Researcher: The site on this fungal HD/PDEase domain-containing protein mixes greasy side chains with charges and exposed loop backbone. How can a nanobody cover the hydrophobic parts while satisfying the polar groups it shields from water?

The target is: MSSTTNDPIAEHGWTAVPLDPEAIFQGKPYLYEPGPILVKDIHFPSEDPIVAKAQQFAKEHLPPQTYNHSMRVFYWATAILHQQFPTHAAHLSPSTLALTALLHDIGTAAAFLTTTHLSFEFHGAITALHLLTPPTPTTSTTTSPTPLGSPPAPQAAQAAQAQAEAVCEAIIRHQDLGTRGSITFLGQLVQLATVYDNLGARPYLVHGATRDDVNGVFPRGGWGGCFAATIRREVGAKPWVHSTLLGGPGGEGFANAVEGNLLMAAYP

The starting nanobody is: EVQLQASGGGLVQAGGSLRLSCAASRSILSTYTSGWYRQAPGKQRELVASISSGGITFYPDSVKGRFAISRDNAENTVYLQMNSLKPEDTAVYYCNTENGGVFIFWGQGTQVTVSS

The two are predicted to dock like this:
């Protein structure tokens, strides 16, 4: 017990699990009955420099409704993780989960949504990977050494490659809903949290007191309308995008399902 | 567009039985998880039975042994058989169905009142 060397596989959720949530829950609504857990009982890892960097980036690019959604996703995912998957909870980095939650919708920002041909989750994942592991300069033509005694470049926070790739993989797959194949544990956890917030899926998975508290701390501000409009705008501009898989031609089924989220309708 | 129509509620004496029905407007139930929920005044909506797409059933301890969920795919209907009813089972009962978290459909509630 004298070593805290973490396995990057377990630490960043590089564990294969079924894509189908029915299989991971064994056909049950939950493995363990959820209890209340409040925002004050969950630590958000803002002291980690890479999380602080990602949080600043999310605040700069996301409108308030999307930023609050991203924060709620972290708290839903944390509640589900600890109450349903204690073996994974023992090893999964809170920073890795926070990075994924903060950045999962970054591709929906106005600066990104229609300035690329890529689906928002794919462009968001590329953006996240570059943010978390910025490229080193191509150095064969850069011959000047850093002067001795120079201060380190400010804001140099980086993620380890395994962490950054886990975040990237989970963002790529976070709307890849289905019943066949496998996904990373981190990816499945983020899917569960995002569909809970966006669609009210599996309403029994988070205790009602937890739902009240998280929505109180991070208000929705019309999130259903905001995200539905974003889906419609993307599909209108880019009719090939991944969201059409969820809602059929034109993406209208998915947008309508987001607006029809009865579980969340009472929360401002 | 899927619509769920819940029915079969009513007034019943303690110890009695009721059967609730939830009819879907399309043939989707064989690929969806379905559930019955109840909500008493001032309380959170709570799950009372679920049936997975593969037919696996689940019940919380409060109703286990007294309630039975079933599905008839040919009639696009999910049922809740409620036996040995108690006054604390009094609530509005709702059905839902969902497919892997992508689409969630709720029925309107049906009132169940159990008198002592």

Modeller: We can compare each variant with the working design, the best so far. Structures and outcomes alike are computed, with no assay behind them. Numbering is sequential along each chain, not an antibody scheme.

Researcher: What do S50→A and G54→K do in the binder's CDR2?

Modeller: The pair is predicted to be neutral, so the starting design stays. Alanine rests against target P29, which serine only grazes. Lysine, like the glycine it replaces, hardly reaches target E22, so the opposite charges form no salt bridge.

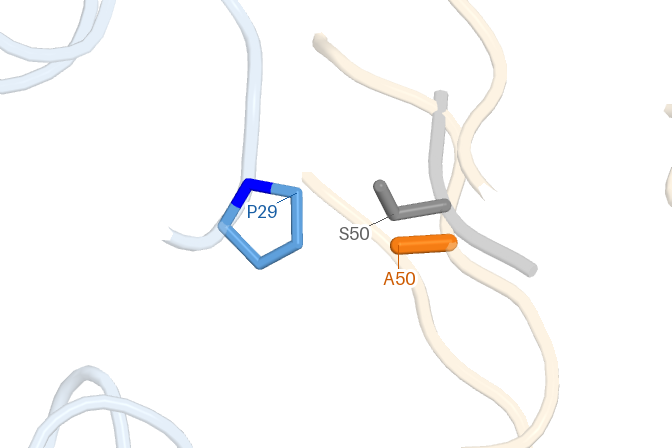
S50→A beside target P29, with the old side chain gray, the new one orange and target residues blue. In every panel, a dashed line is a polar contact in that particular model; only those that persist from model to model count as bonds in the text.

Researcher: And I56→N in CDR2 with G101→N in CDR3?

Modeller: That ranks far worse and is dropped. Beforehand, I56 lies against target G27, and G101 skims target V195, L199 and A201. Polar amides may suit these nonpolar surroundings poorly, but the variant has no reliable pose in which to check.

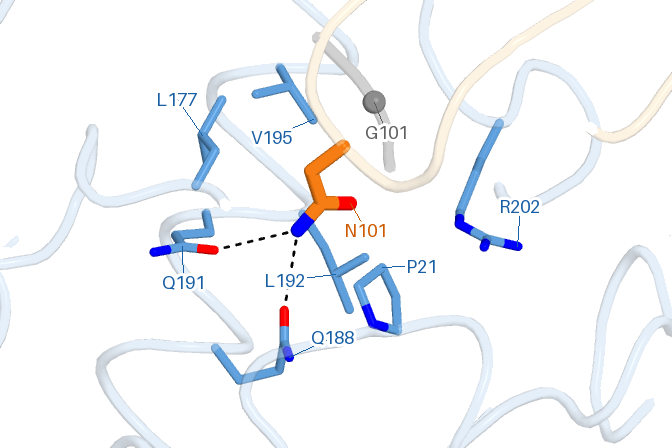
G101→N among target residues including P21, L177, Q191 and V195.

Researcher: What about T57→L in CDR2 with V102→R in CDR3?

Modeller: Predicted affinity is much higher, and both mutations enter the working design. Valine meets only target L177. Arginine keeps that contact, adds target P21 and V195, and hydrogen-bonds to Q191 and the backbone of L19, L177 and G178. Its long stem can cover hydrophobic surface while its guanidinium donates to oxygen atoms. Position 57 has no consistent contact either way, so arginine is the likelier cause, though this pair cannot separate them.

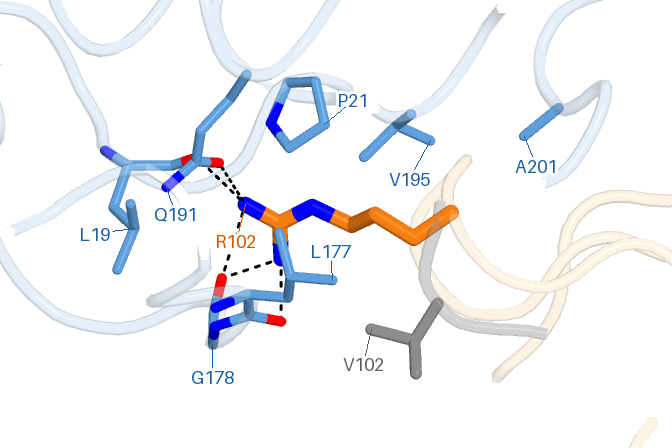
V102→R with target L19, P21, L177, G178, Q191 and V195.

Researcher: How about S50→Q with G100→S in CDR3?

Modeller: Together they are expected to help, and both are kept. Where serine only brushes target P29, the longer glutamine lies against it and hydrogen-bonds to target Y204. Position 100 stays peripheral, grazing target P21 and now T179. Glutamine's reach is a plausible explanation, but its effect is not isolated.

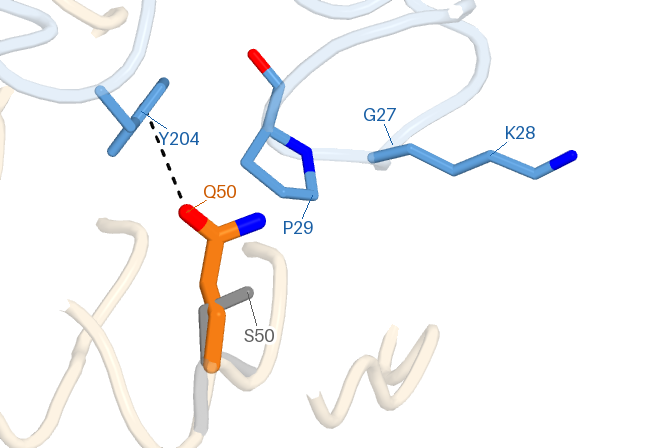
S50→Q beside target G27, K28, P29 and Y204.

Researcher: What happens with Q50→S and I56→S?

Modeller: Predicted affinity is much lower, so neither is kept. Short serines would presumably give up glutamine's contacts with target P29 and Y204, and isoleucine's with target G27. The modelled pose is too uncertain to confirm that.

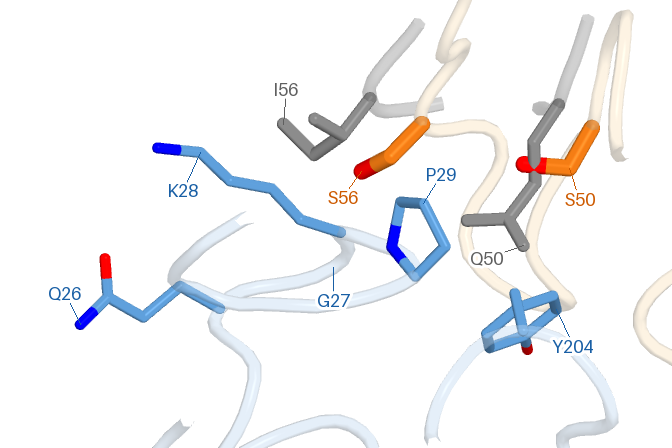
Q50→S and I56→S near target Q26, G27, K28, P29 and Y204.

Researcher: And G101→L alone?

Modeller: It is predicted to be beneficial and joins the working design. Glycine only skirts target V195, A201 and R202, whereas leucine settles against target L177 and L246, probably burying hydrophobic surface. Elsewhere, binder G54 gains a backbone hydrogen bond to target E22, and binder F58 meets target K28. Binder E98 loses its hydrogen bond to target Y204 but gains contact with A201.

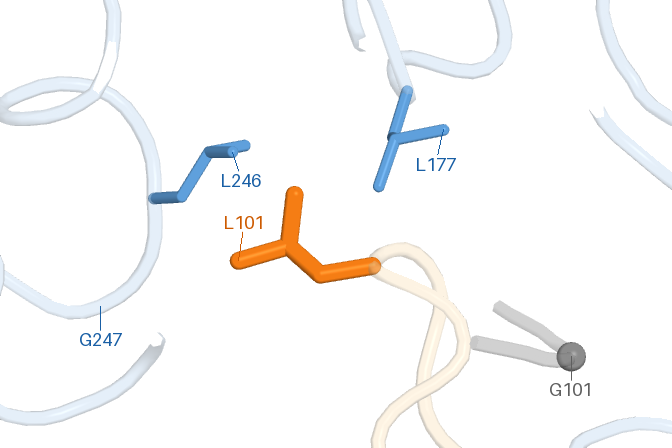
G101→L near target L177, L246 and G247, with the old binder laid onto the new pose.

Researcher: What do L101→N and R102→V do together?

Modeller: They are expected to reduce affinity sharply and are discarded. Asparagine loses target L246 and scarcely reaches L177. Valine touches target L177 but cannot make arginine's hydrogen bonds. Lost packing and lost polar contacts could both contribute.

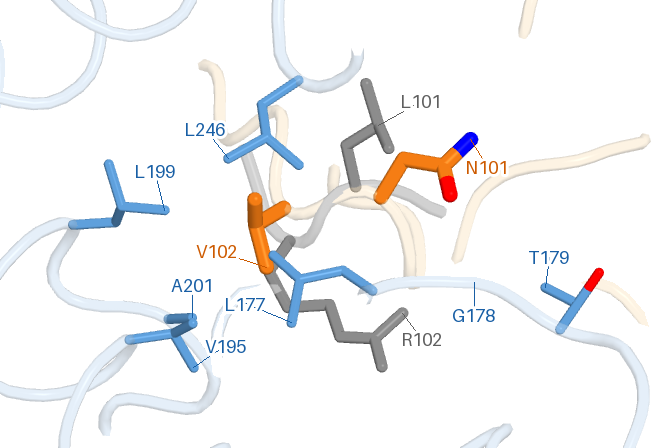
L101→N and R102→V among target residues including L177, G178, V195 and L246.

Researcher: How does Q50→D fare with I104→Y in CDR3?

Modeller: It ranks far worse, leaving the working design unchanged. In that design's current model, Q50 touches target P29 and hydrogen-bonds to the G27 backbone. Aspartate, shorter and lacking a side-chain donor, keeps neither interaction. Tyrosine lies on target A201 and R202, where isoleucine lies on P203. Either mutation could be responsible.

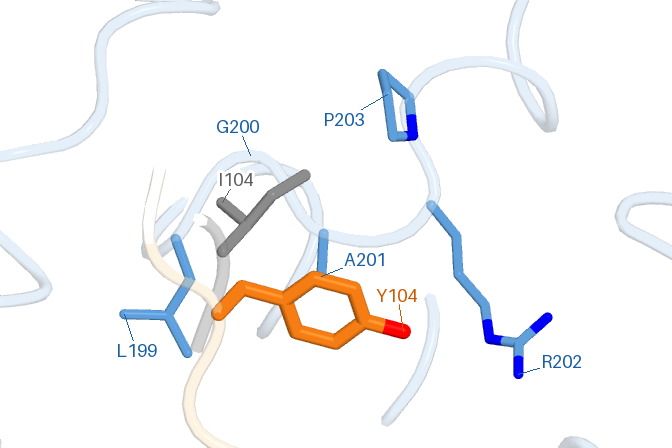
I104→Y beside target L199, G200, A201, R202 and P203.

Researcher: What about S52→K and I56→V, both in CDR2?

Modeller: These are expected to hurt badly and are not kept. Lysine replaces serine's hydrogen bond to target E22 with a salt bridge, but also approaches the positive target R202. Valine nearly loses isoleucine's contact with target G27. Binder Q50 lets go of target G27 and P29, and binder S53 loses its bond to E22. Repulsion and disturbed neighbours may outweigh the salt bridge.

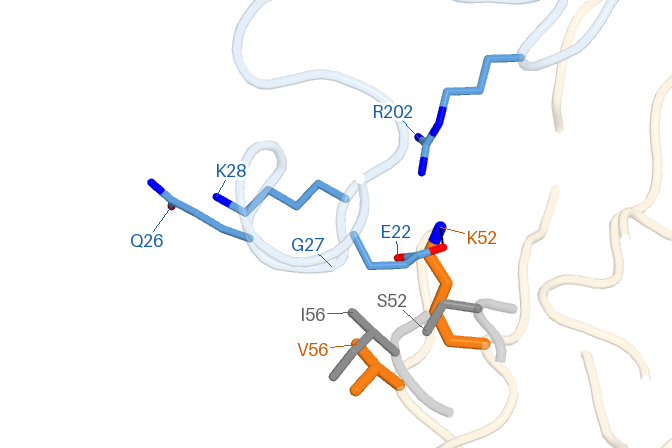
S52→K and I56→V with target E22, Q26, G27, K28 and R202.

Researcher: And R102→I by itself?

Modeller: Predicted affinity is lower, so arginine stays. Isoleucine finds a different hydrophobic patch, target L199, L246, F254 and A257, while binder F103 loses contact with target L199 and G247. Arginine's hydrogen bonds disappear. This single mutation suggests that greasy contact alone cannot replace its combination of packing and polar bonding.

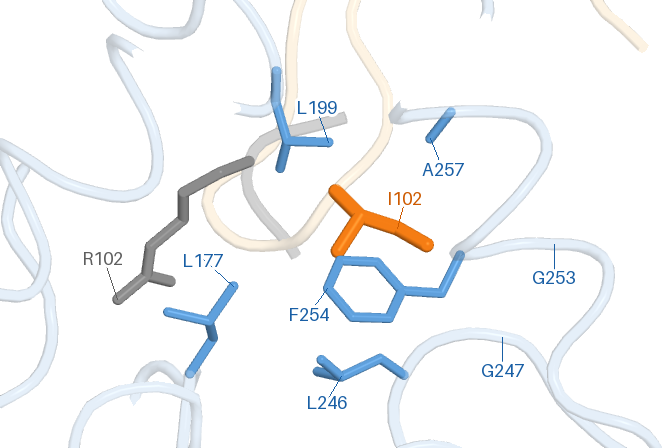
R102→I among target residues including L199, L246, F254 and A257.

Researcher: What does F58→V do in CDR2?

Modeller: It is predicted to be deleterious and is set aside. The ring spans target K28, P29 and Y30, while valine misses Y30. Binder S52 and G54 also lose their bonds to target E22, and binder I56 leaves target G27. The ring may help seat the whole loop.

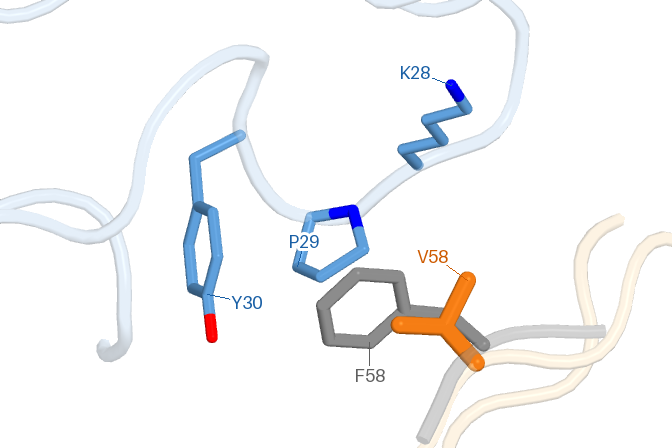
F58→V beside target K28, P29 and Y30.

Researcher: How about F58→M with S100→A?

Modeller: This variant ranks far worse and is dropped. Methionine keeps target P29 and Y30 and reaches Y204, but loses K28. Alanine, like serine, is barely in contact. Binder S52 and G54 again lose their bonds to target E22, and binder R102 loses its bond to the target L177 backbone. A flexible chain may substitute poorly for a flat ring, though alanine could share the blame.

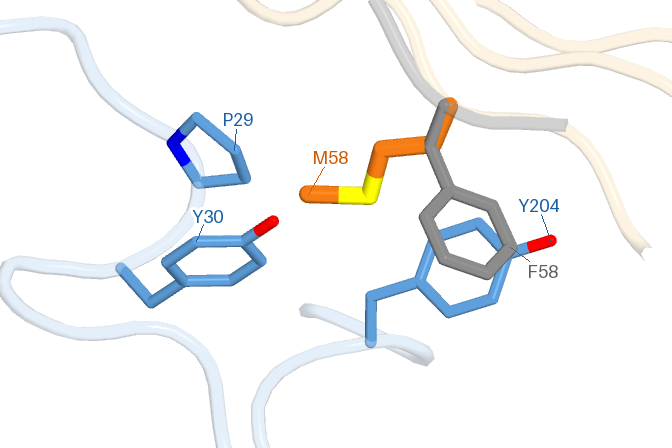
F58→M near target P29, Y30 and Y204, with the old binder laid onto the new pose.

Researcher: And I104→V?

Modeller: Predicted affinity is about the same, so isoleucine remains. Valine touches target A201 instead of P203, apparently exchanging one modest nonpolar contact for another.

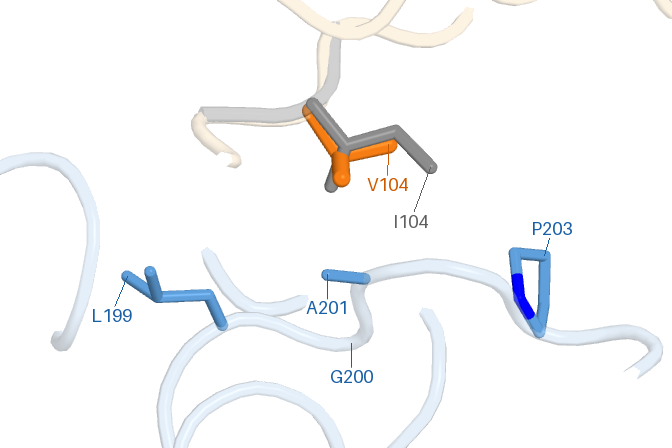
I104→V beside target L199, G200, A201 and P203.

Researcher: What comes of Q50→S with R102→V?

Modeller: The pair is predicted to be strongly deleterious, and neither is kept. Serine loses the bond to the target G27 backbone and only brushes P29. Valine shifts to target L199, L246, F254 and A257, without arginine's hydrogen bonds. Shortening both side chains probably costs polar anchoring in both loops.

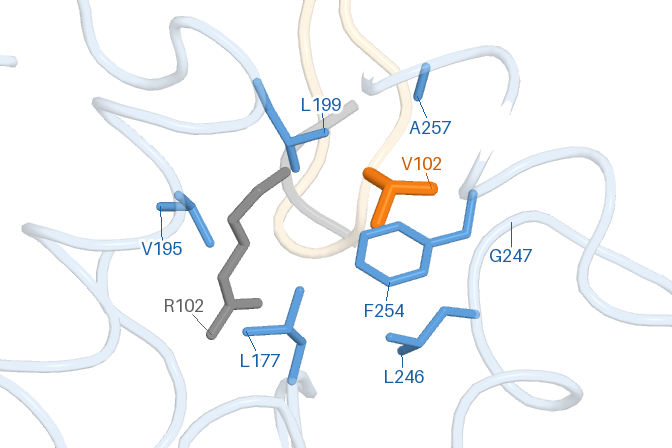
R102→V among target residues including L177, L199, L246, F254 and A257.

Researcher: Which design is best overall?

Modeller: The one carrying S50→Q, T57→L, G100→S, G101→L and V102→R. It ranks far better than the start, and its interface is predicted with confidence.

Its sequence is: EVQLQASGGGLVQAGGSLRLSCAASRSILSTYTSGWYRQAPGKQRELVAQISSGGILFYPDSVKGRFAISRDNAENTVYLQMNSLKPEDTAVYYCNTENSLRFIFWGQGTQVTVSS

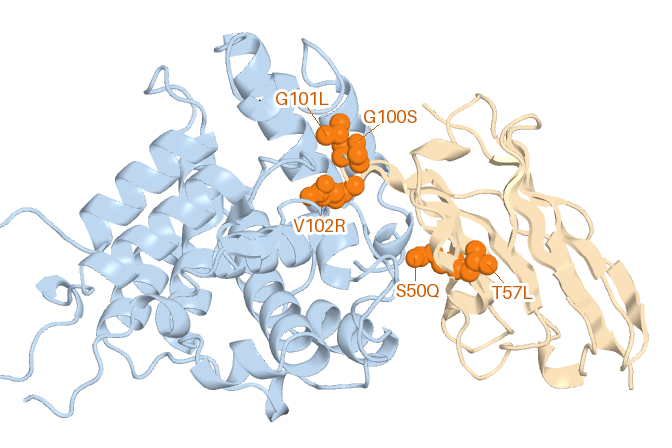
The final complex, with the target pale blue, the binder pale orange and side chains that differ from the start as orange spheres.

Researcher: So what does this target want from a binder?

Modeller: In CDR3, the predictions favor arginine at 102, to bond with target backbone and Q191, and leucine at 101, to cover target L177 and L246. In CDR2 they favor phenylalanine at 58, across target K28 to Y30. Single mutations support each choice. Paired mutations give weaker support to glutamine at 50, isoleucine at 56 against target G27, and serine at 52, which joins binder S53 and G54 in bonding to target E22.

Binder F103 and framework Y37, L47 and W106 supply more packing, while binder Q44 and E98 add hydrogen bonds, though no variant tests them. Position 104 tolerates isoleucine or valine, and binder L57 and S100 have no separately established benefit.

The predictions argue against branched aliphatic residues at 102 and against losing the ring at 58. More tentatively, they disfavor asparagine at 101, serine or aspartate at 50, smaller or polar residues at 56, and a positive charge at 52, close to target R202.